Designing a minibinder against a Corallococcus acetyltransferase

The surface this binder covers on its target, an acetyltransferase from Corallococcus, consists of a strand near the N-terminus and a neighbouring patch of helix, strand and loop residues.

Target sequence: MSMISVTLPLPIVPAPFRVRVFTPEDMDGVIALYSHPEVARSLNFTVPVPRETLHQKLTGDLEAMRQGKGIRWVLSKDEDPTPLGYLTLFNWSQKDRRAEVGYMVGRSVWGQGVMTGILPALIRFGFEQLNLHRIEGMVNVRNTASYKALTRAGFQQEGVMRGYQADGNGGGFNDIILLALLEDAWRASVAT

Starting 63-residue minibinder: SLAGFVPLLFGLPETTVVKTVSETPTREIYDVVVPGETDEDAKRYTVTMRLEEDGLTFTIIER

Predicted starting complex, target first:
């Protein structure tokens, strides 16, 4: 009889931030983050967002984790377990070695450069722990902050998907920018 | 539940069958079968996952 243990580590983020795997115990705290009107609007939710809508979304995220199609983390600070962010690698295709990165930080930490340290940690996890070849990001053309965060992290724009998404707070449709980062480019960048 | 990650984590073939046989909020147990040419040739394992503060720890034991 042989026994081997493997730890799937947490993404390594800079102090004072901490991450943990999203669990049902985090449900209410993450719902609170999404429910802030400015946060909800930036993520294209109808404002105000019904609590049941968020509960159903997050329940689906837990099921996706169970199926091996993604992983979600909660961001917190120091010893306070209160969620400050919700981080994800999702739409994972093991066959195609591809996933999409997603992230949301609560209104209280906007403008503090939090994603500058967090996004590289998610990227490294994807390439090193999930054996990814390609990580995708999708950004509303009006979300300049997220676009800059992705391009600063080495993502390259591949196109604009016109009218891709129905606007959650009015008539019309949103144009979405598709960006991607390939493993070879990432490894070359971190090797120097 | 992260049953779908088990073959990746232990370098098991894509033909590996994973079945969750016990599930709590912090612990899951999987029955894992790597098929062989015959049922007698199959490799069978028990995998336990524990949710810990610094990550998820998977332990595999051949049956």
């Amino acid at each position: 009889m042989s026994m081997i243990s493997v730890t799937l580590p947490l993404p390594i983020v800079p102090a004072p931030f901490r991450v943990r795997v999203f669990t049902p115990e985090d449900m209410d705290g993450v719902i609170a983050l999404y429910s802030h009107p400015e946060v909800a609007r930036s993520l294209n939710f109808t404002v105000p967002v019904p609590r049941e809508t968020l509960h159903q979304k997050l329940t689906g995220d837990l099921e996706a984790m169970r199926q091996g199609k993604g992983i979600r983390w909660v961001l917190s600070k120091d010893e306070d377990p209160t969620p400050l962010g919700y981080l994800t690698l999702f739409n994972w295709s093991q066959k195609d070695r591809r996933a999409e990165v997603g992230y949301m930080v609560g209104r209280s930490v906007w403008g503090q450069g939090v994603m500058t340290g967090i996004l590289p940690a998610l990227i490294r996890f994807g390439f090193e722990q999930l054996n990814l070849h390609r990580i995708e990001g999708m950004v509303n053309v009006r979300n300049t902050a997220s676009y800059k965060a992705l391009t600063r992290a080495g993502f390259q724009q591949e196109g604009v998907m016109r009218g891709y998404q129905a606007d959650g707070n009015g008539g019309g449709f949103n144009d979405i920018i598709l960006l991607a980062l390939l493993e070879d480019a990432w490894r070359a960048s971190v090797a120097t | 539940s992260l049953a779908g990650f088990v073959p990746l984590l232990f370098g098991l073939p894509e033909t590996t069958v994973v079945k969750t046989v016990s599930e709590t909020p912090t612990r899951e147990i999987y029955d894992v079968v790597v098929p062989g040419e015959t049922d007698e040739d199959a490799k069978r394992y028990t995998v336990t996952m524990r949710l810990e503060e610094d990550g998820l720890t998977f332990t595999i034991i051949e049956r």

All structures and effects described here come from computation, and none was measured in an experiment. Each variant makes one edit to the baseline, meaning the best design so far.

What happens with E62I, which replaces a glutamate in the binder's fourth strand that only grazes target M1 and S2? The edit is predicted to be harmless, and the baseline stays. The isoleucine just brushes target S2, so neither side chain seems to contribute much.

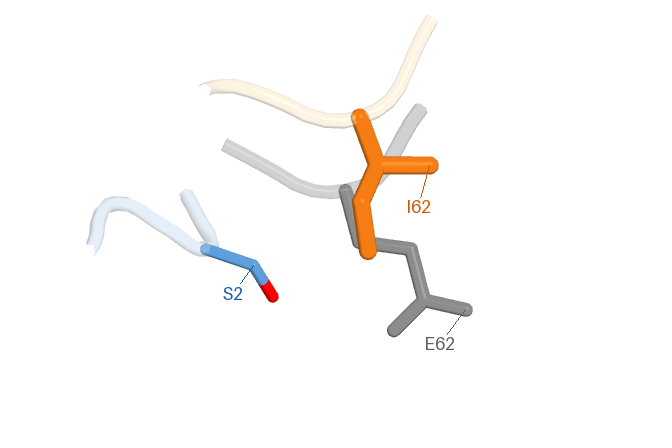
E62I is shown near target S2, with the old side chain gray, the new one orange and the target blue. Throughout, dashed lines are the polar contacts of just the one model drawn; the text follows the consensus of the predictions, so the two can differ.

Binder F58, in the same strand, forms a backbone hydrogen bond with target V6; how does F58N fare? Predicted affinity decreases, and the variant cannot be placed reliably on the target. Asparagine could make the same backbone bond, so the phenyl ring may matter for holding the strand in shape.

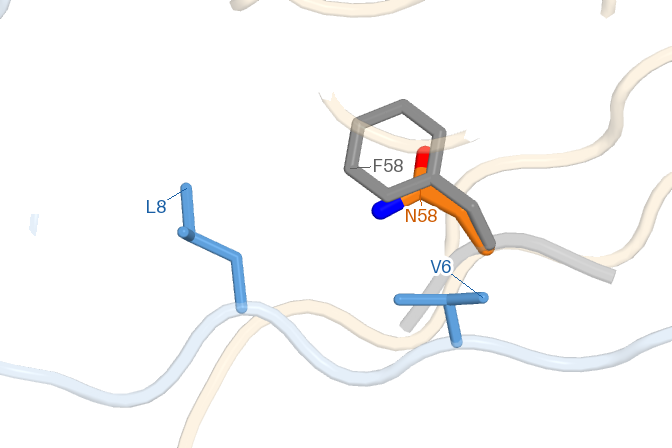
F58N is shown with target V6 and L8.

What does I61E do to a fourth-strand position that rests against target M1 and M3? Predicted affinity is essentially unchanged, and the edit is not kept. Glutamate still lies against M3, although the M1 contact goes, as do those of binder S1 and L2 with target R66 and M65. The position may be exposed enough to accept a charge.

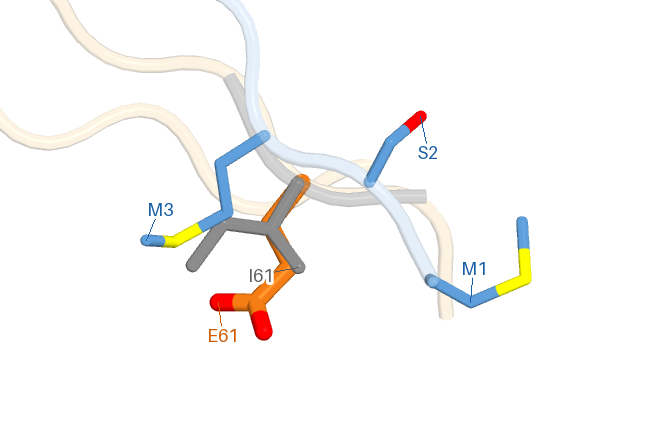
I61E appears beside target M1, S2 and M3.

Binder L56, also in the fourth strand, bonds through its backbone to target L8 and leans on target V21; what follows from L56S? Predicted affinity increases greatly, and this variant becomes the baseline. Serine keeps the backbone bond and gives up V21. Elsewhere, binder F5 gains contact with target L8 and binder L9 with target V6, while binder L2 leaves target M65. A smaller side chain may let the binder's first helix settle closer to the target strand.

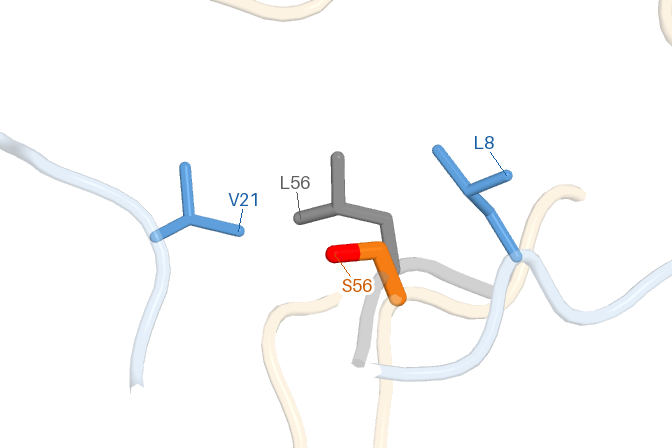
L56S is shown with target L8 and V21.

Does it matter if I60M replaces the fourth-strand isoleucine that meets target I4 through both its side chain and a backbone hydrogen bond? The edit is predicted to be harmless but is not carried forward. Methionine retains only the bond, while binder F10 picks up contact with I4, which may compensate.

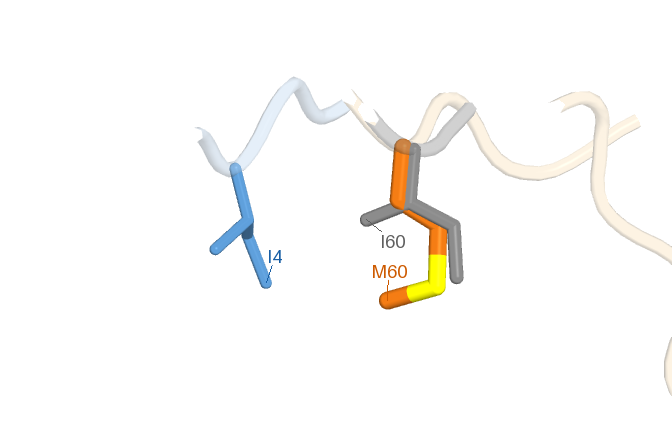
I60M appears next to target I4.

In the binder's first helix, L9 now sits against target V6; what is the effect of L9Y? It is predicted to be very harmful, and no dependable bound arrangement emerges. The space between helix and target strand probably suits leucine better than a larger ring with a polar tip.

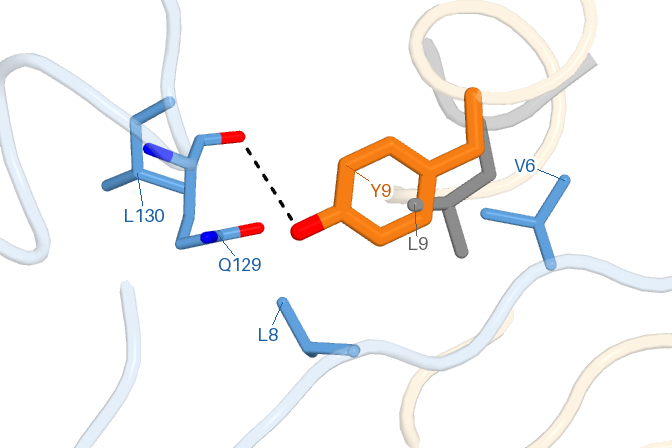
L9Y is shown among target V6, L8, Q129 and L130.

How about D54F, at a binder loop residue that scarcely reaches target P9 and L10? Predicted affinity holds steady, so aspartate stays. The phenylalanine makes a backbone hydrogen bond with target L10, but its ring finds no packing partner on the target, perhaps explaining the lack of benefit.

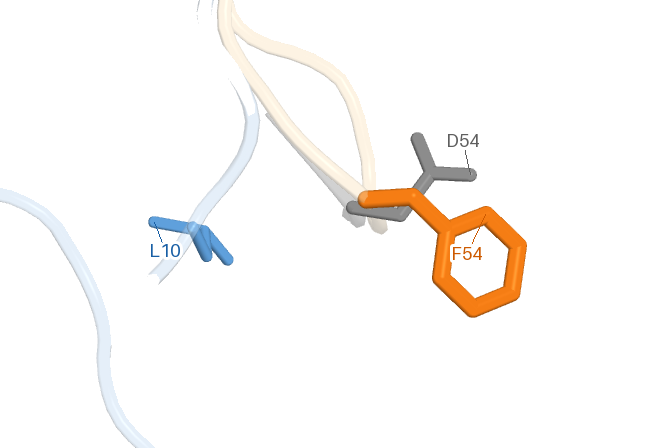
D54F appears beside target L10.

Binder L2, in the N-terminal loop, touches target V21 in this baseline; what does L2P bring? A large decrease in predicted affinity follows, and the binder's position becomes uncertain. Proline restricts the backbone and lacks leucine's reach, so it may misdirect the segment leading into the helix.

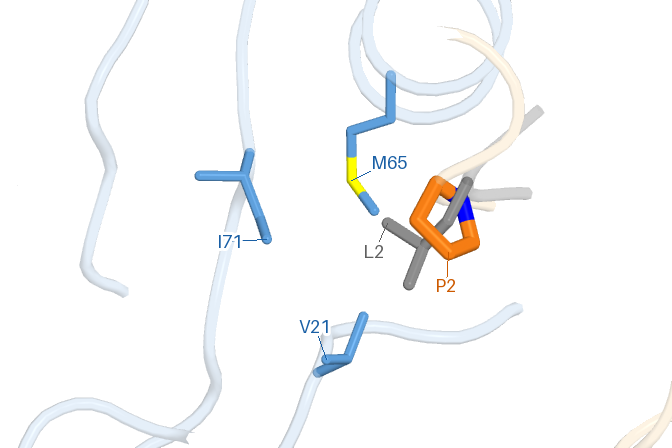
L2P is shown with target V21, M65 and I71.

What comes of T57S, where the binder's fourth-strand threonine hydrogen-bonds to target T7? The edit is predicted to be harmful. Serine only skims target V6 and T7, without the bond, and binder I61 loses contact with target M1. Both side chains carry a hydroxyl, but threonine's methyl group probably helps aim it and favors the strand conformation.

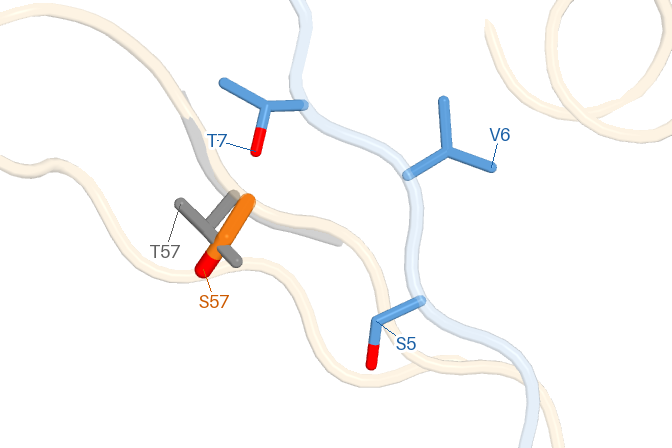
T57S appears alongside target S5, V6 and T7.

Binder F5, in the first helix, nestles among target L8, I71, W92 and L130; how does F5K compare? Predicted affinity decreases sharply, with no trustworthy model of the complex. The likely cost is replacing an aromatic ring with a charged group in hydrophobic surroundings.

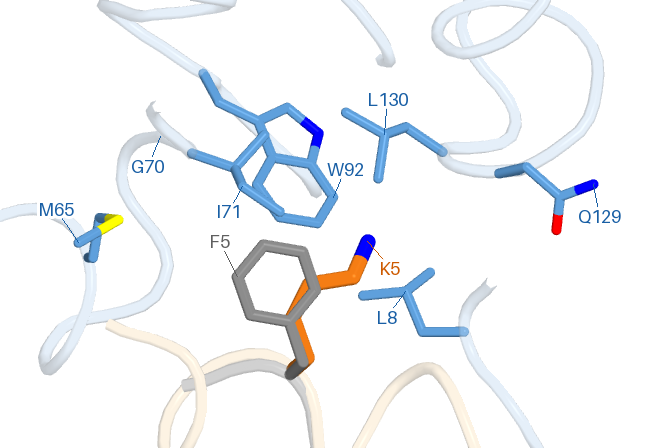
F5K is laid onto the baseline's pose, with target residues including L8, I71, W92 and L130.

What if F58T puts threonine at the binder position whose backbone pairs with target V6? This is predicted to be very harmful and leaves the binding mode unresolved. Threonine generally suits strands, so, taken with F58N, the result suggests a need for hydrophobic bulk. The backbone contact alone explains neither loss.

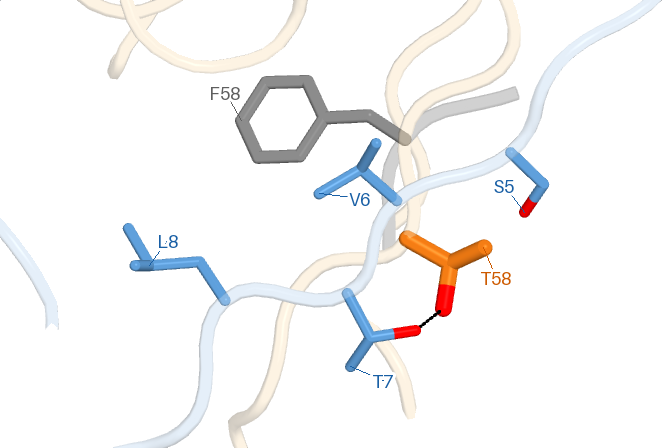
F58T is shown with target S5, V6, T7 and L8.

At the binder's N-terminus, S1 touches target R66 and shares a backbone hydrogen bond with it; what does S1I change? The edit is predicted to be helpful and joins L56S in the baseline. Isoleucine preserves the bond and lies against target T23, L62 and M65. It plausibly covers nonpolar surface that serine is too small to reach.

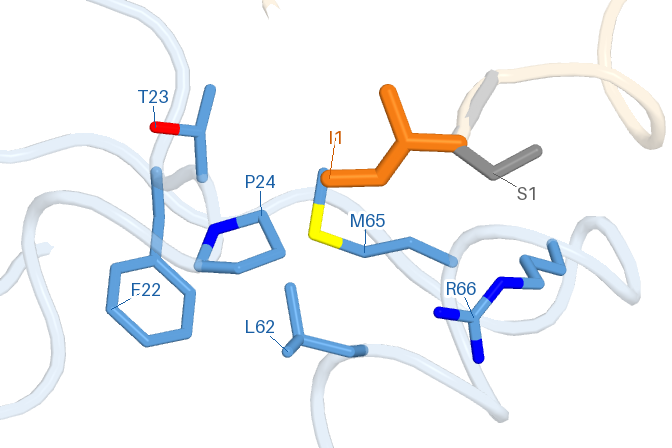
S1I is shown with target residues including T23, L62, M65 and R66.

How does the design respond to T57V, which swaps the binder threonine bonded to target T7 for a nonpolar residue of similar shape? Predicted affinity decreases greatly. Valine makes a backbone bond with target L8, but the T7 bond is gone. Binder I1 loses its bond to target R66, binder F5 trades target L8 for G68 and G70, binder L9 leaves target V6, and binder L2 gains target M65. Together with T57S, this suggests that the position needs both threonine's hydroxyl and its branching.

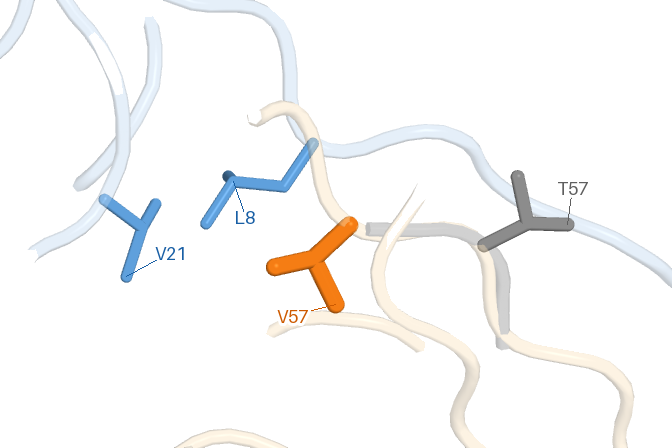
T57V is shown with target L8 and V21, the old binder laid onto the new pose.

Further along the strand, binder T59 rests on target M3 and hydrogen-bonds to target S5; what results from T59I? The edit is predicted to be very harmful, and the complex cannot be modelled with confidence. Isoleucine keeps the branching but has no hydroxyl, so it probably leaves target S5 without a polar partner.

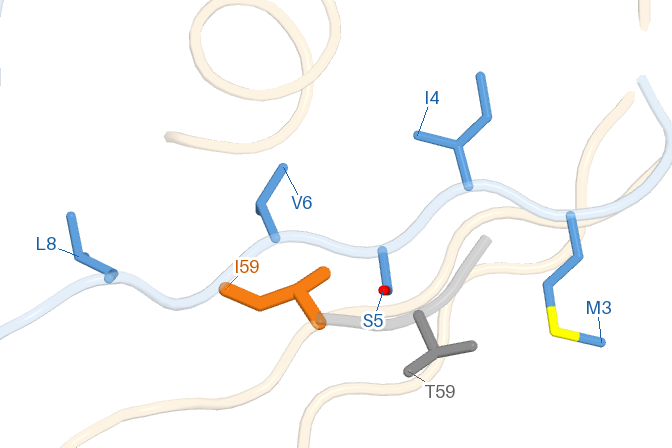
T59I appears with target M3, I4, S5, V6 and L8.

What does E62V do, given that this binder glutamate now makes only glancing contact with target M1? Predicted affinity decreases steeply, and no reliable placement is found. The contacts do not explain this, especially as the similar isoleucine is predicted to be harmless in the starting design.

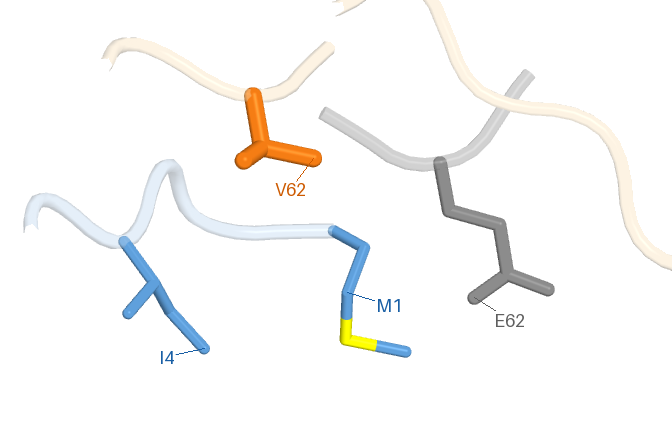
E62V is laid onto the baseline's pose near target M1 and I4.

How does F5R fare in place of the binder ring surrounded by target L8, I71, W92 and L130? It is predicted to be harmful. Arginine still reaches I71 and W92 but loses the other two, while binder L2 gains contact with target V21. Its flat guanidinium group may imitate a ring better than lysine can, though neither charged residue seems suited to this patch.

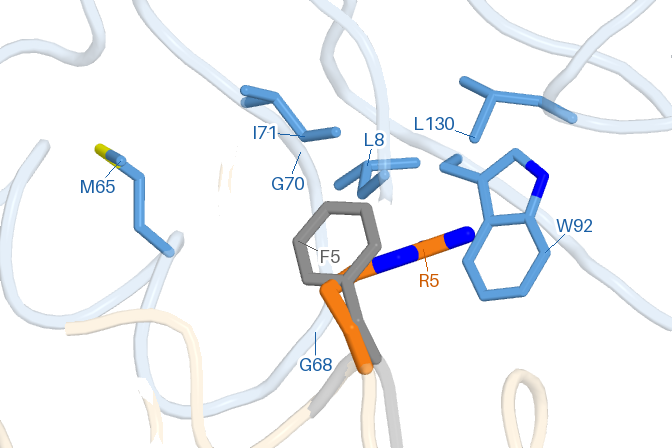
F5R is shown with target residues including L8, I71, W92 and L130.

Binder I60 has both a backbone bond and side-chain contact with target I4; what is the effect of I60R? Predicted affinity decreases by a wide margin, leaving no credible bound structure. Since methionine is tolerated here, the trouble probably lies in bringing a long, charged side chain into a nonpolar spot.

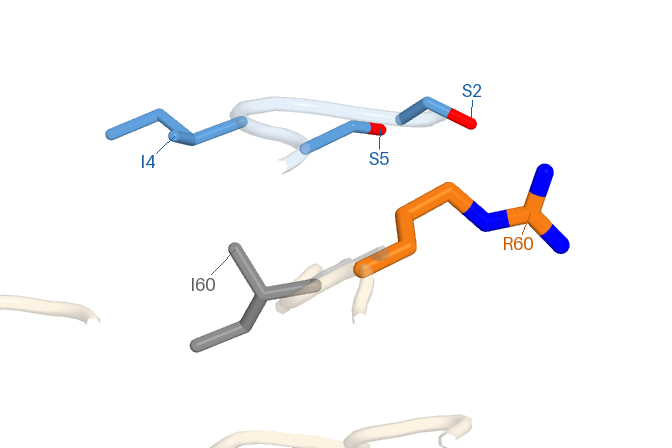
I60R appears beside target S2, I4 and S5.

In the first helix, binder L8 lies against target W92 and L130; what happens with L8F? Predicted affinity increases, and the edit enters the baseline. Phenylalanine keeps both contacts and extends to target Q94 and N131, while binder F5 gains target G68 and G70 and releases L130. The broader ring probably covers this surface more completely.

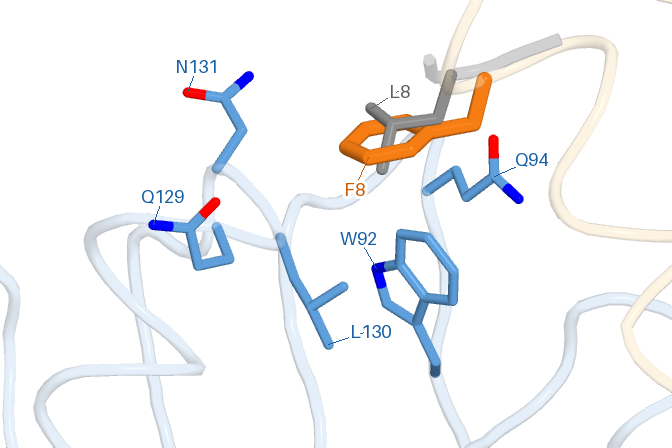
Binder L8F is shown with target W92, Q94, Q129, L130 and N131.

The best design overall carries S1I, L8F and L56S. Its predicted affinity is far higher than that of the starting design, and its interface is modelled with confidence.

Final sequence: ILAGFVPFLFGLPETTVVKTVSETPTREIYDVVVPGETDEDAKRYTVTMRLEEDGSTFTIIER

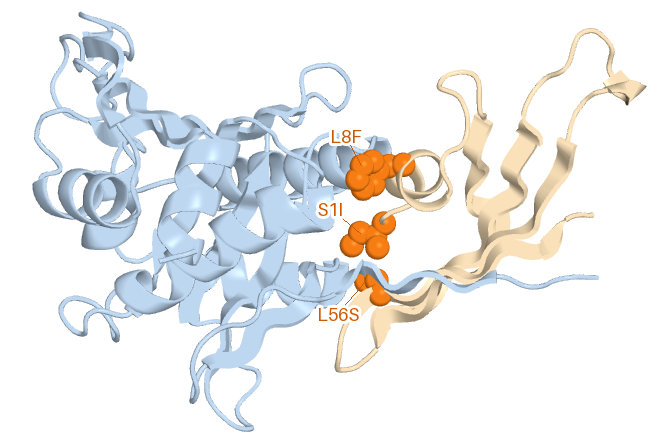
The whole final complex is shown with the target pale blue, the binder pale orange and the side chains that differ from the start as orange spheres.

The predictions favor a binder that pairs a strand with the target's N-terminal strand, through backbone bonds from binder S56, F58 and I60 to target L8, V6 and I4. Side chains still matter along this strand: small serine is preferred to leucine at 56, a bulky hydrophobic ring at 58 and a nonpolar residue at 60. Threonines at binder positions 57 and 59 supply hydrogen bonds to target T7 and S5.

Beside the strand, the predictions favor hydrophobic coverage: binder F5 and F8 around target W92, binder L9 against target V6, and binder I1 near target T23 with its backbone bonded to target R66. On the binder, they argue against positive charge at 5 or 60, proline at 2, tyrosine at 9, small polar residues at 58 and replacing either threonine. Binder positions 54, 61 and 62 each tolerate an edit, but E62V cautions that even a residue at the margin of the interface can greatly lower predicted affinity.